# Editing a nanobody against an archaeal DUF2110 family protein

The binder covered a patch of β-strands and adjoining loops, where exposed hydrophobic side chains lay among polar and charged ones. The target was a DUF2110 family protein from the TACK group, possibly a single domain of it, and the binder was a 118-residue nanobody (VHH).

Target sequence: MDDKLTDQEVRIIVSKCVRKDAAVLDEISEREKVILYADSLDDLRNLLSSSGVKIISEHPLVKGIVVSGEREKILRLILNDIVKEFDLVRSVRGVEHGGGERSC

Starting nanobody: QVQLQESGGGLVQAGGSLRLSCAGSGRNLNILAMAWFRQAPGKEREFVSSINLVNGGTVYRDSVKGRFTIARDNAANAVYLQMNSLKPEDTAVYYCAAEVYDDTEQYWGQGTQVTVSS

Predicted structure:
């Protein structure tokens, strides 16, 4: 069984993706890391502490936190007003990510 | 594992300009953000400016807004800090810092001296 996003939820998520591409929805999974951006790192950290996702790294210079976790939990976080933008982060192990492909 | 190299420091008269550069090198160079900090003798290191290398967003310390501009170099993991209308209070060692995806550690250069004389 699959919990489908509503049309409005899809529009919100795509609007927060740096590359503004609906294909991002299919790429969010437990195997992928996501960076979430906010206006306040403290607010973002507080949101994440009760969310059930794993905090991988915090990045004060960009007010972003890299997380991993279940797809549905990640999508709920992206829908939250505290999260302003997000991007997919690929593993650094043997593969470049972020900067070269302008992912998400 | 990321190495940062600053350049462009020097002596300049008040009201003058300098451009600092910082270039990143290393293996698996996935730099998310770069920033400038500065430290004057006897004072704590302080934030000056940062740029998100993925989305282009910039942040400035209030005292430098309108005088300093941080920007990325399109060709590499490099940024510059254009410093205009310099004041004696801007005298410090300026440090480049970087944050890499998936890494909680900040990486730092060795610093470059900026001296603004009256």
């Amino acid at each position: 069984m699959d919990d489908k996003l509503t049309d409005q939820e899809v529009r919100i998520i795509v609007s927060k993706c740096v590359r503004k591409d609906a294909a991002v929805l299919d790429e969010i999974s437990e195997r992928e890391k996501v960076i979430l951006y906010a206006d306040s790192l403290d607010d973002l950290r507080n949101l994440l502490s009760s969310s059930g996702v794993k905090i991988i790294s915090e990045h004060p210079l960009v007010k972003g936190i890299v997380v991993s976790g279940e797809r549905e939990k990640i999508l709920r976080l992206i829908l939250n007003d505290i999260v302003k933008e997000f991007d997919l982060v690929r593993s650094v192990r043997g593969v470049e990510h972020g900067g070269g492909e302008r992912s998400c | 594992q990321v190495q940062l190299q600053e350049s462009g420091g020097g002596l300049v008269q008040a009201g003058g300009s300098l451009r600092l550069s910082c270039a990143g090198s290393g293996r698996n160079l996935n730099i998310l953000a770069m920033a400038w900090f500065r430290q004057a003798p006897g004072k704590e290191r302080e934030f000056v400016s940062s740029i998100n290398l993925v989305n282009g967003g910039t942040v400035y310390r209030d005292s430098v807004k309108g005088r300093f501009t941080i920007a990325r170099d399109n060709a590499a993991n490099a940024v510059y800090l254009q410093m205009n209308s310099l004041k004696p209070e801007d005298t410090a060692v300026y440090y480049c810092a970087a944050e890499v995806y998936d890494d909680t550690e900040q990486y730092w250069g060795q610093g470059t001296q900026v001296t603004v004389s009256s």

All structures and binding outcomes here were computed, not measured. Numbering runs sequentially along each chain and follows no antibody scheme.

At the start, the binder's Ala33, Ala35, Phe37 and Glu99 surrounded target Leu61, while CDR3 also reached target Lys33, Ser57, His59 and Val89. Each variant was built on and compared with the template, the best design up to that point.

## 1. N52S

In silico, the N52S variant's affinity declined relative to the starting design. Asn52, in CDR2, had rested against target Val62, and with serine the model found no reliable binding arrangement. The shorter side chain may have fallen short of that surface. Asn52 stayed.

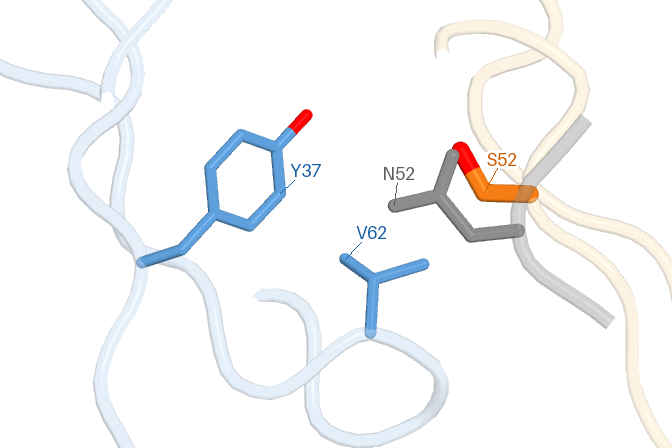
N52S beside target Tyr37 and Val62, with the old side chain in gray, the new one in orange and target residues in blue. Only one of the repeated predictions is pictured each time, with dashes for its possible hydrogen bonds; only those that persist from model to model count as bonds in the text.

## 2. A35S

With A35S, the predicted association with the target deteriorated. The methyl group of Ala35, in CDR1, had touched target Leu61, whereas the variant could not be placed with confidence. A hydroxyl is probably costly to bury against a leucine, so this small edit may have spoiled a nonpolar contact. It was dropped.

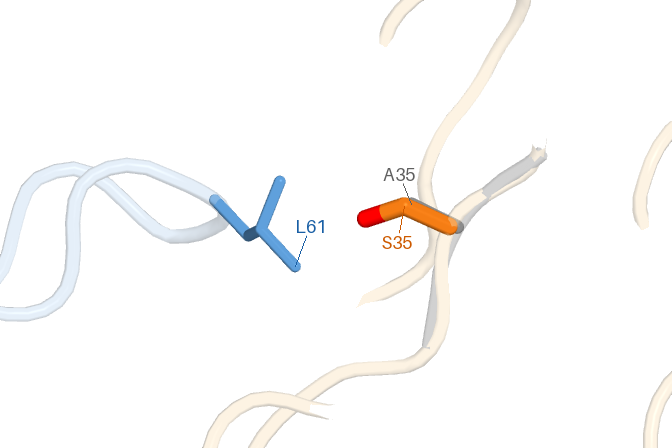
A35S near target Leu61, with the variant laid onto the template's pose.

## 3. N28K + N55D

In the presence of N28K + N55D, modelled binding appeared diminished, and the pair was discarded. Asn28 in CDR1 had made no consistent contact, and Asn55 in CDR2 had only grazed target Glu85. The variant's placement was uncertain. Repulsion between Asp55 and that glutamate was plausible, but the two edits were not tested separately.

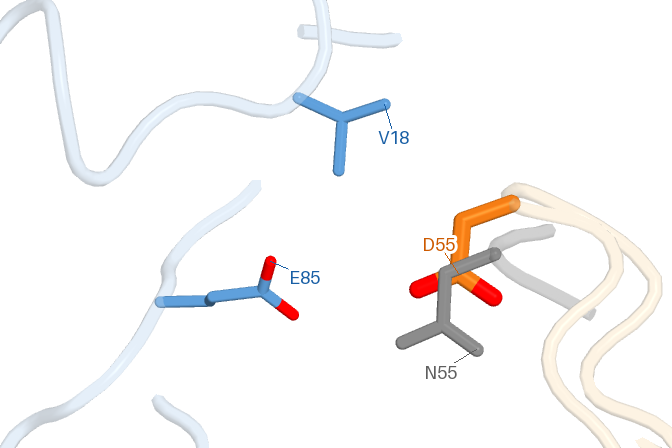
N55D with target Val18 and Glu85.

## 4. T104N

The calculations gave reason to expect that T104N made binding stronger. Thr104, in CDR3, had leaned on target Ser57. Asparagine kept that contact and added a hydrogen bond to the backbone of target Glu58, a likely source of the gain. This variant became the template.

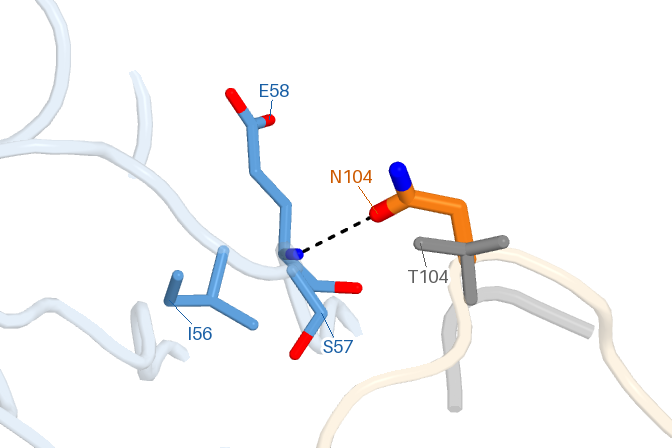
T104N alongside target Ile56, Ser57 and Glu58.

## 5. V100L

For V100L, the model expected binding to rise sharply. Both valine and leucine at this CDR3 position only brushed target His59, so direct contact did not explain the gain. The binder shifted, however, and CDR2 engaged target Asp87 through packing by Val54 and a hydrogen bond from Asn55. Leucine may have acted indirectly, by changing how the loops sat. It was carried forward.

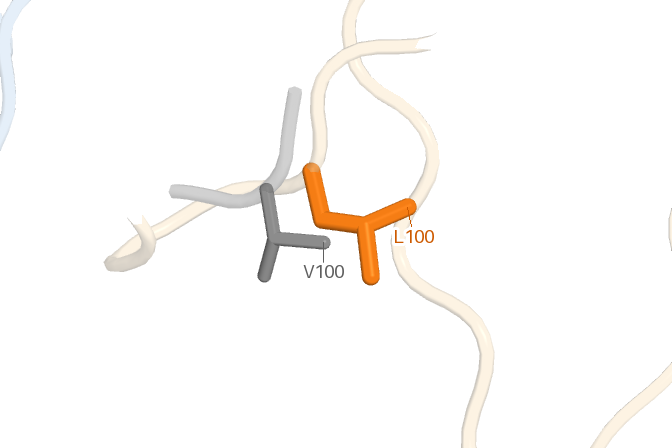
V100L, with no target residue close enough to be drawn.

## 6. A33I

The A33I variant's computed affinity fell far below the template's. Ala33, in CDR1, had touched target Leu61; isoleucine reached Val62 as well, and the binder's Phe47 also met Leu61. In exchange, binder residues Asn30, Leu32 and Ala35 lost their packing against target Val92, Val62 and Leu61, respectively. The bulkier side chain seemed to wedge its neighbors away from the target, and alanine was retained.

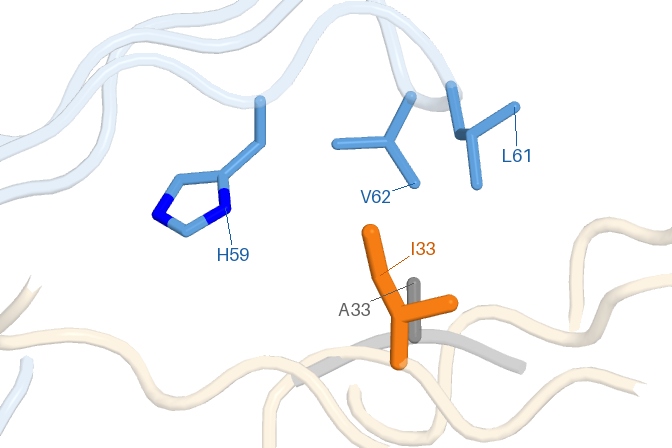
A33I with target His59, Leu61 and Val62.

## 7. V54S + D102S

With V54S + D102S, the modelled association weakened, leaving the template unchanged. Val54 had packed against target Asp87, Val89 and Ser103, while serine only skimmed Tyr37 and Asp87. In CDR3, Asp102's salt bridge to target Lys33 gave way to faint contact with Ile56 and Ser57.

The binder moved, its Asn55 traded a hydrogen bond with target Asp87 for one with Glu85, and its Asn30 left target Val92. Either edit could have been responsible.

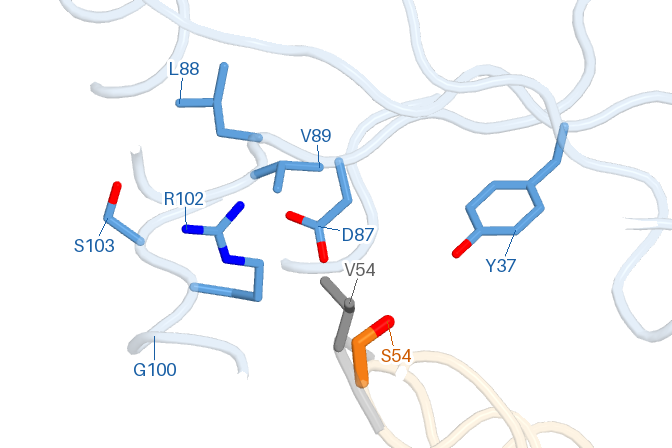
V54S among target residues including Tyr37, Asp87, Val89 and Ser103.

## 8. Y101I + D102G

In the presence of Y101I + D102G, predicted binding was enhanced. Tyr101 had covered target Val89 and Val92, and isoleucine kept only Val89. Gly102 gave up the salt bridge to target Lys33 but formed a hydrogen bond from its own backbone to target Ser57, against which the binder's Asn104 no longer packed.

Glycine's flexibility may have let CDR3 approach the strand, although neither edit could be credited alone. Both entered the template, and the salt bridge was evidently dispensable in this setting.

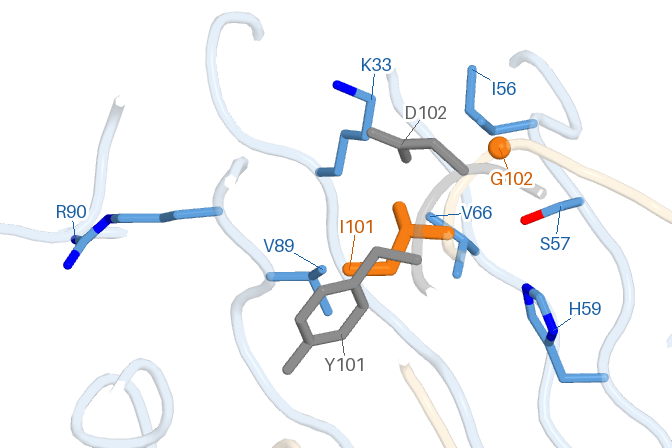
Y101I + D102G with target residues including Lys33, Ser57 and Val89.

## 9. I101A + N104L

The prediction was that I101A + N104L made binding much weaker. Ile101 had packed on target Val89, and Asn104 had bonded to the backbone of target Glu58. No dependable complex emerged for the variant. Alanine offers little hydrophobic surface and leucine's side chain cannot hydrogen-bond, so either loss may have mattered. Neither edit was kept.

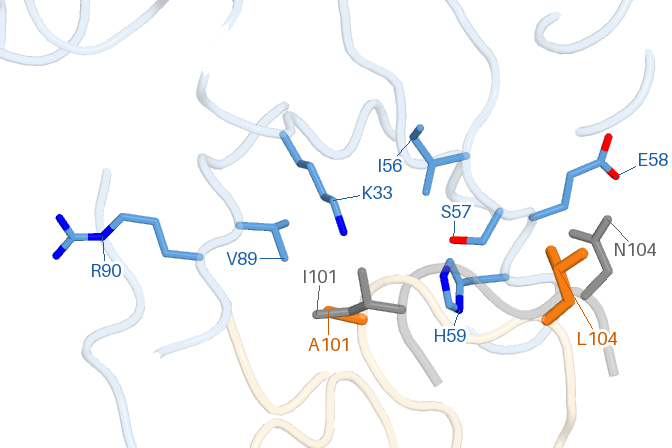
I101A + N104L with target residues including Ser57, Glu58 and Val89.

## 10. E99R

For E99R, the model expected binding to fall steeply. Glu99, in CDR3, had hydrogen-bonded to target His59 and to the backbone of Leu61, while packing against both. With arginine, the binder had no well-defined placement. A longer, positive side chain that donates hydrogen bonds probably could not replace a carboxylate that accepts them. Glu99 remained.

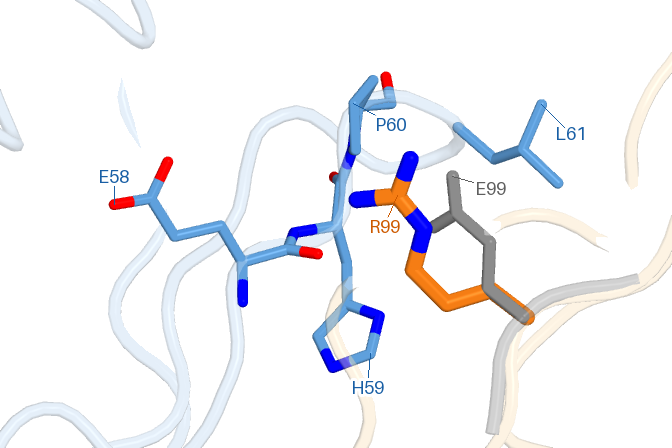
E99R laid onto the template's pose, with target Glu58, His59, Pro60 and Leu61.

## 11. L100I

In silico, the L100I variant's affinity was on par with the template's. Both isomers made only marginal contact with target Ser57 and His59. Elsewhere, the binder's Ile101 gained packing on target Val66, and its Asn55 lost packing on Asp87. Either of these larger aliphatic residues seemed to serve where valine had done less well. The template kept leucine.

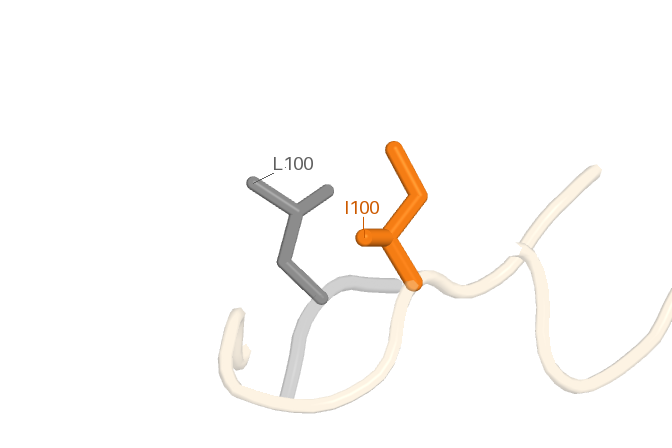
L100I, with no target residue near enough to be shown.

## 12. V54F

With V54F, the predicted association held. Valine had packed on target Asp87; phenylalanine instead met Ile35 and Val89 and made a backbone hydrogen bond to target Ser103. The binder's Ile101 gained target Ile35 and Val66, while Asn55 lost its packing on Asp87. The site apparently had room for a ring, but the new contacts brought no net benefit, and valine stayed.

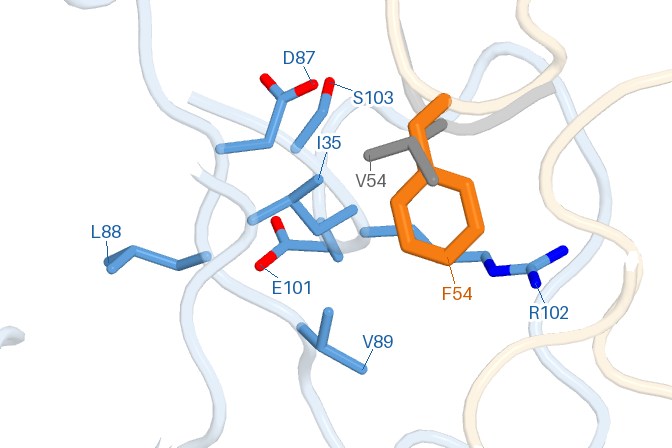
V54F among target residues including Ile35, Asp87, Val89 and Ser103.

## 13. D103K

In the presence of D103K, computed binding appeared unaffected. Aspartate and lysine alike sat at the fringe of target Ser57, Glu58 and His59. Despite the nearby glutamate, reversing the charge produced no salt bridge, which suggested that this CDR3 side chain contributed little. The edit was not adopted.

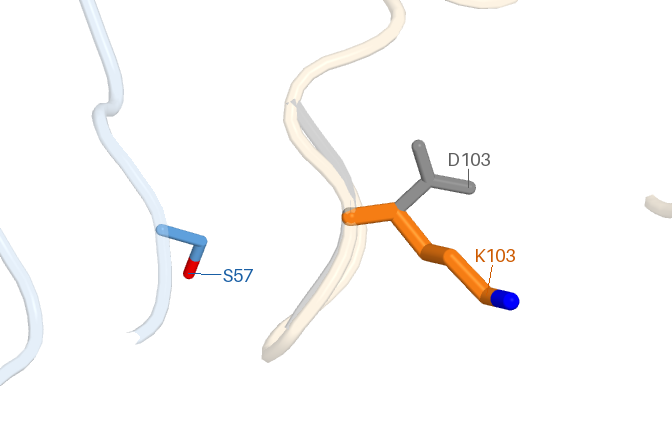
D103K near target Ser57.

## 14. L32P

There was reason to expect from the model that L32P made binding far weaker. Leu32, in CDR1, had bridged target Ile35, His59 and Val62, and the proline variant yielded no trustworthy pose. Proline has less reach and constrains the backbone, so it may have both emptied this contact and distorted the loop. Leucine was kept.

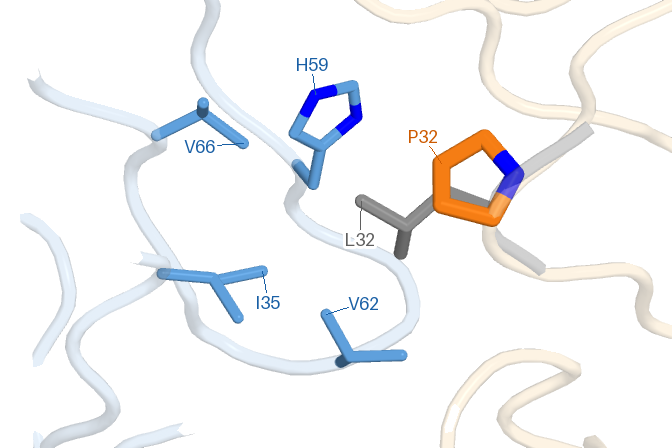
L32P laid onto the template's pose, with target Ile35, His59, Val62 and Val66.

## 15. V54A

For V54A, the model expected binding to fall. The binder shifted, and Ala54 touched target Val92 where valine had touched Asp87. Its neighbor Asn55 lost both its hydrogen bond and its packing with Asp87. New contacts from the binder's Ile101 to target Val66 and Val92, and from the Gly102 backbone to His59, did not compensate. Some bulk at position 54 seemed necessary to hold CDR2 in place, and the edit was set aside.

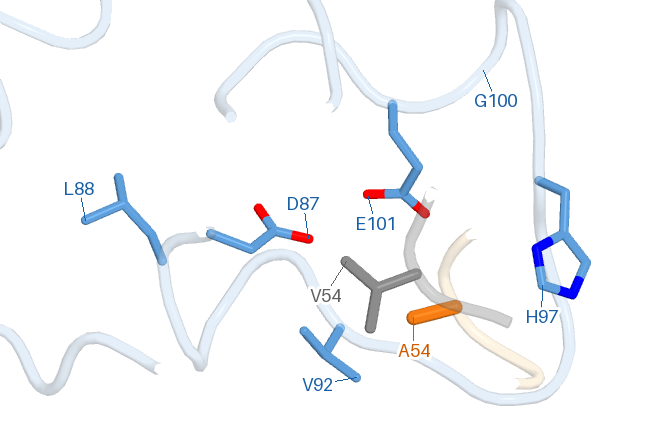
V54A among target residues including Asp87, Leu88 and Val92.

## 16. N104S

The N104S variant's modelled affinity matched the template's. Serine made the same hydrogen bond to the backbone of target Glu58 as asparagine. That bond seemed to matter more than the residue supplying it, although the original threonine had not formed it despite also carrying a hydroxyl. Asn104 was retained.

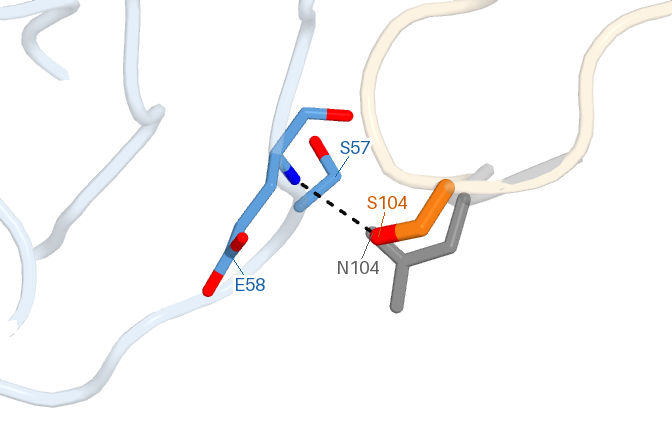
N104S beside target Ser57 and Glu58.

## 17. V54S + N104S

With V54S + N104S, the computed association deteriorated, and the template stood. Ser104 again preserved the bond to the target's Glu58 backbone. Ser54 replaced valine's packing on target Asp87 with a hydrogen bond, but the binder's Asn55 lost both of its contacts there. Since N104S alone had been neutral, V54S was the likely cause, consistent with the result for alanine.

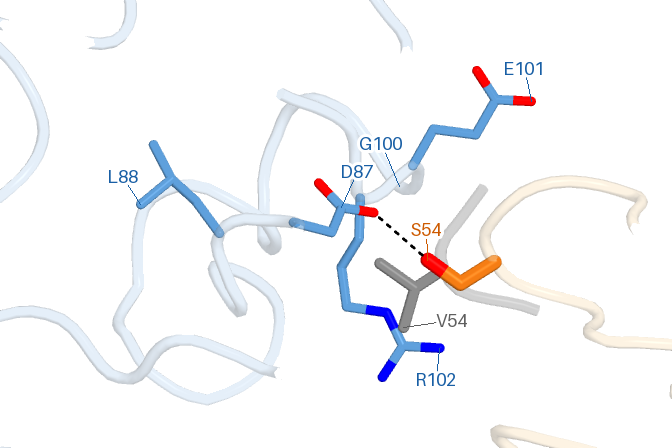
V54S among target residues including Asp87, Leu88 and Glu101.

## 18. N52W + E99A

In the presence of N52W + E99A, predicted binding was greatly diminished. In the template, Asn52 had hydrogen-bonded to target Tyr37 and packed on Val62, while Glu99 had held target His59 and Leu61. The model could not settle on a complex for the variant. Tryptophan may have crowded its site, and alanine removed the carboxylate, but their shares could not be separated. Both were discarded.

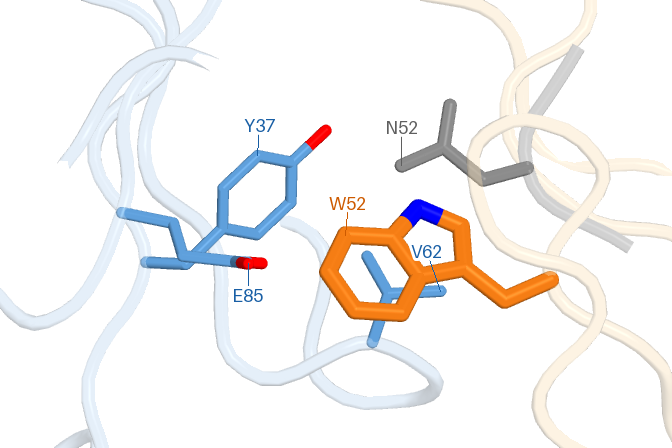
N52W with target Tyr37, Val62 and Glu85.

## The best design and what the target wants

The best design was variant 8, carrying V100L + Y101I + D102G + N104 in place of threonine (T104N), all in CDR3. Its interface was modelled with confidence, and its predicted binding was far better than that of the start.

Final nanobody: QVQLQESGGGLVQAGGSLRLSCAGSGRNLNILAMAWFRQAPGKEREFVSSINLVNGGTVYRDSVKGRFTIARDNAANAVYLQMNSLKPEDTAVYYCAAELIGDNEQYWGQGTQVTVSS

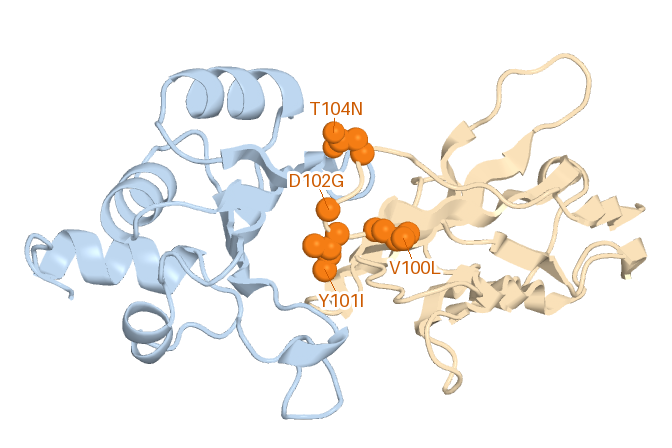
The whole final complex, with the target in pale blue, the binder in pale orange and side chains that differ from the start as orange spheres.

The predictions favored a close fit around the target's His59, Leu61 and Val62. On the binder, that meant alanines at 33 and 35, leucine at 32, and glutamate at 99 for hydrogen bonds, with framework Phe37 also against Leu61.

In CDR2, they favored Asn52 against target Tyr37 and Val62, and valine or phenylalanine at 54, with Asn55 bonded to target Asp87. In CDR3, they favored leucine or isoleucine at 100, the pairing of Ile101 on target Val89 with Gly102 at Ser57, and asparagine or serine at 104 to reach the Glu58 backbone. Position 103 tolerated either charge. The binder's Asn30 also bonded to the backbone of target Val92, and its Arg72 formed a salt bridge with target Glu101, though neither was edited.

The changes that the predictions advised against were added bulk at binder position 33, a hydroxyl at 35, proline at 32, serine at 52, arginine at 99, and small residues at 54 that let Asn55 slip from the target's Asp87.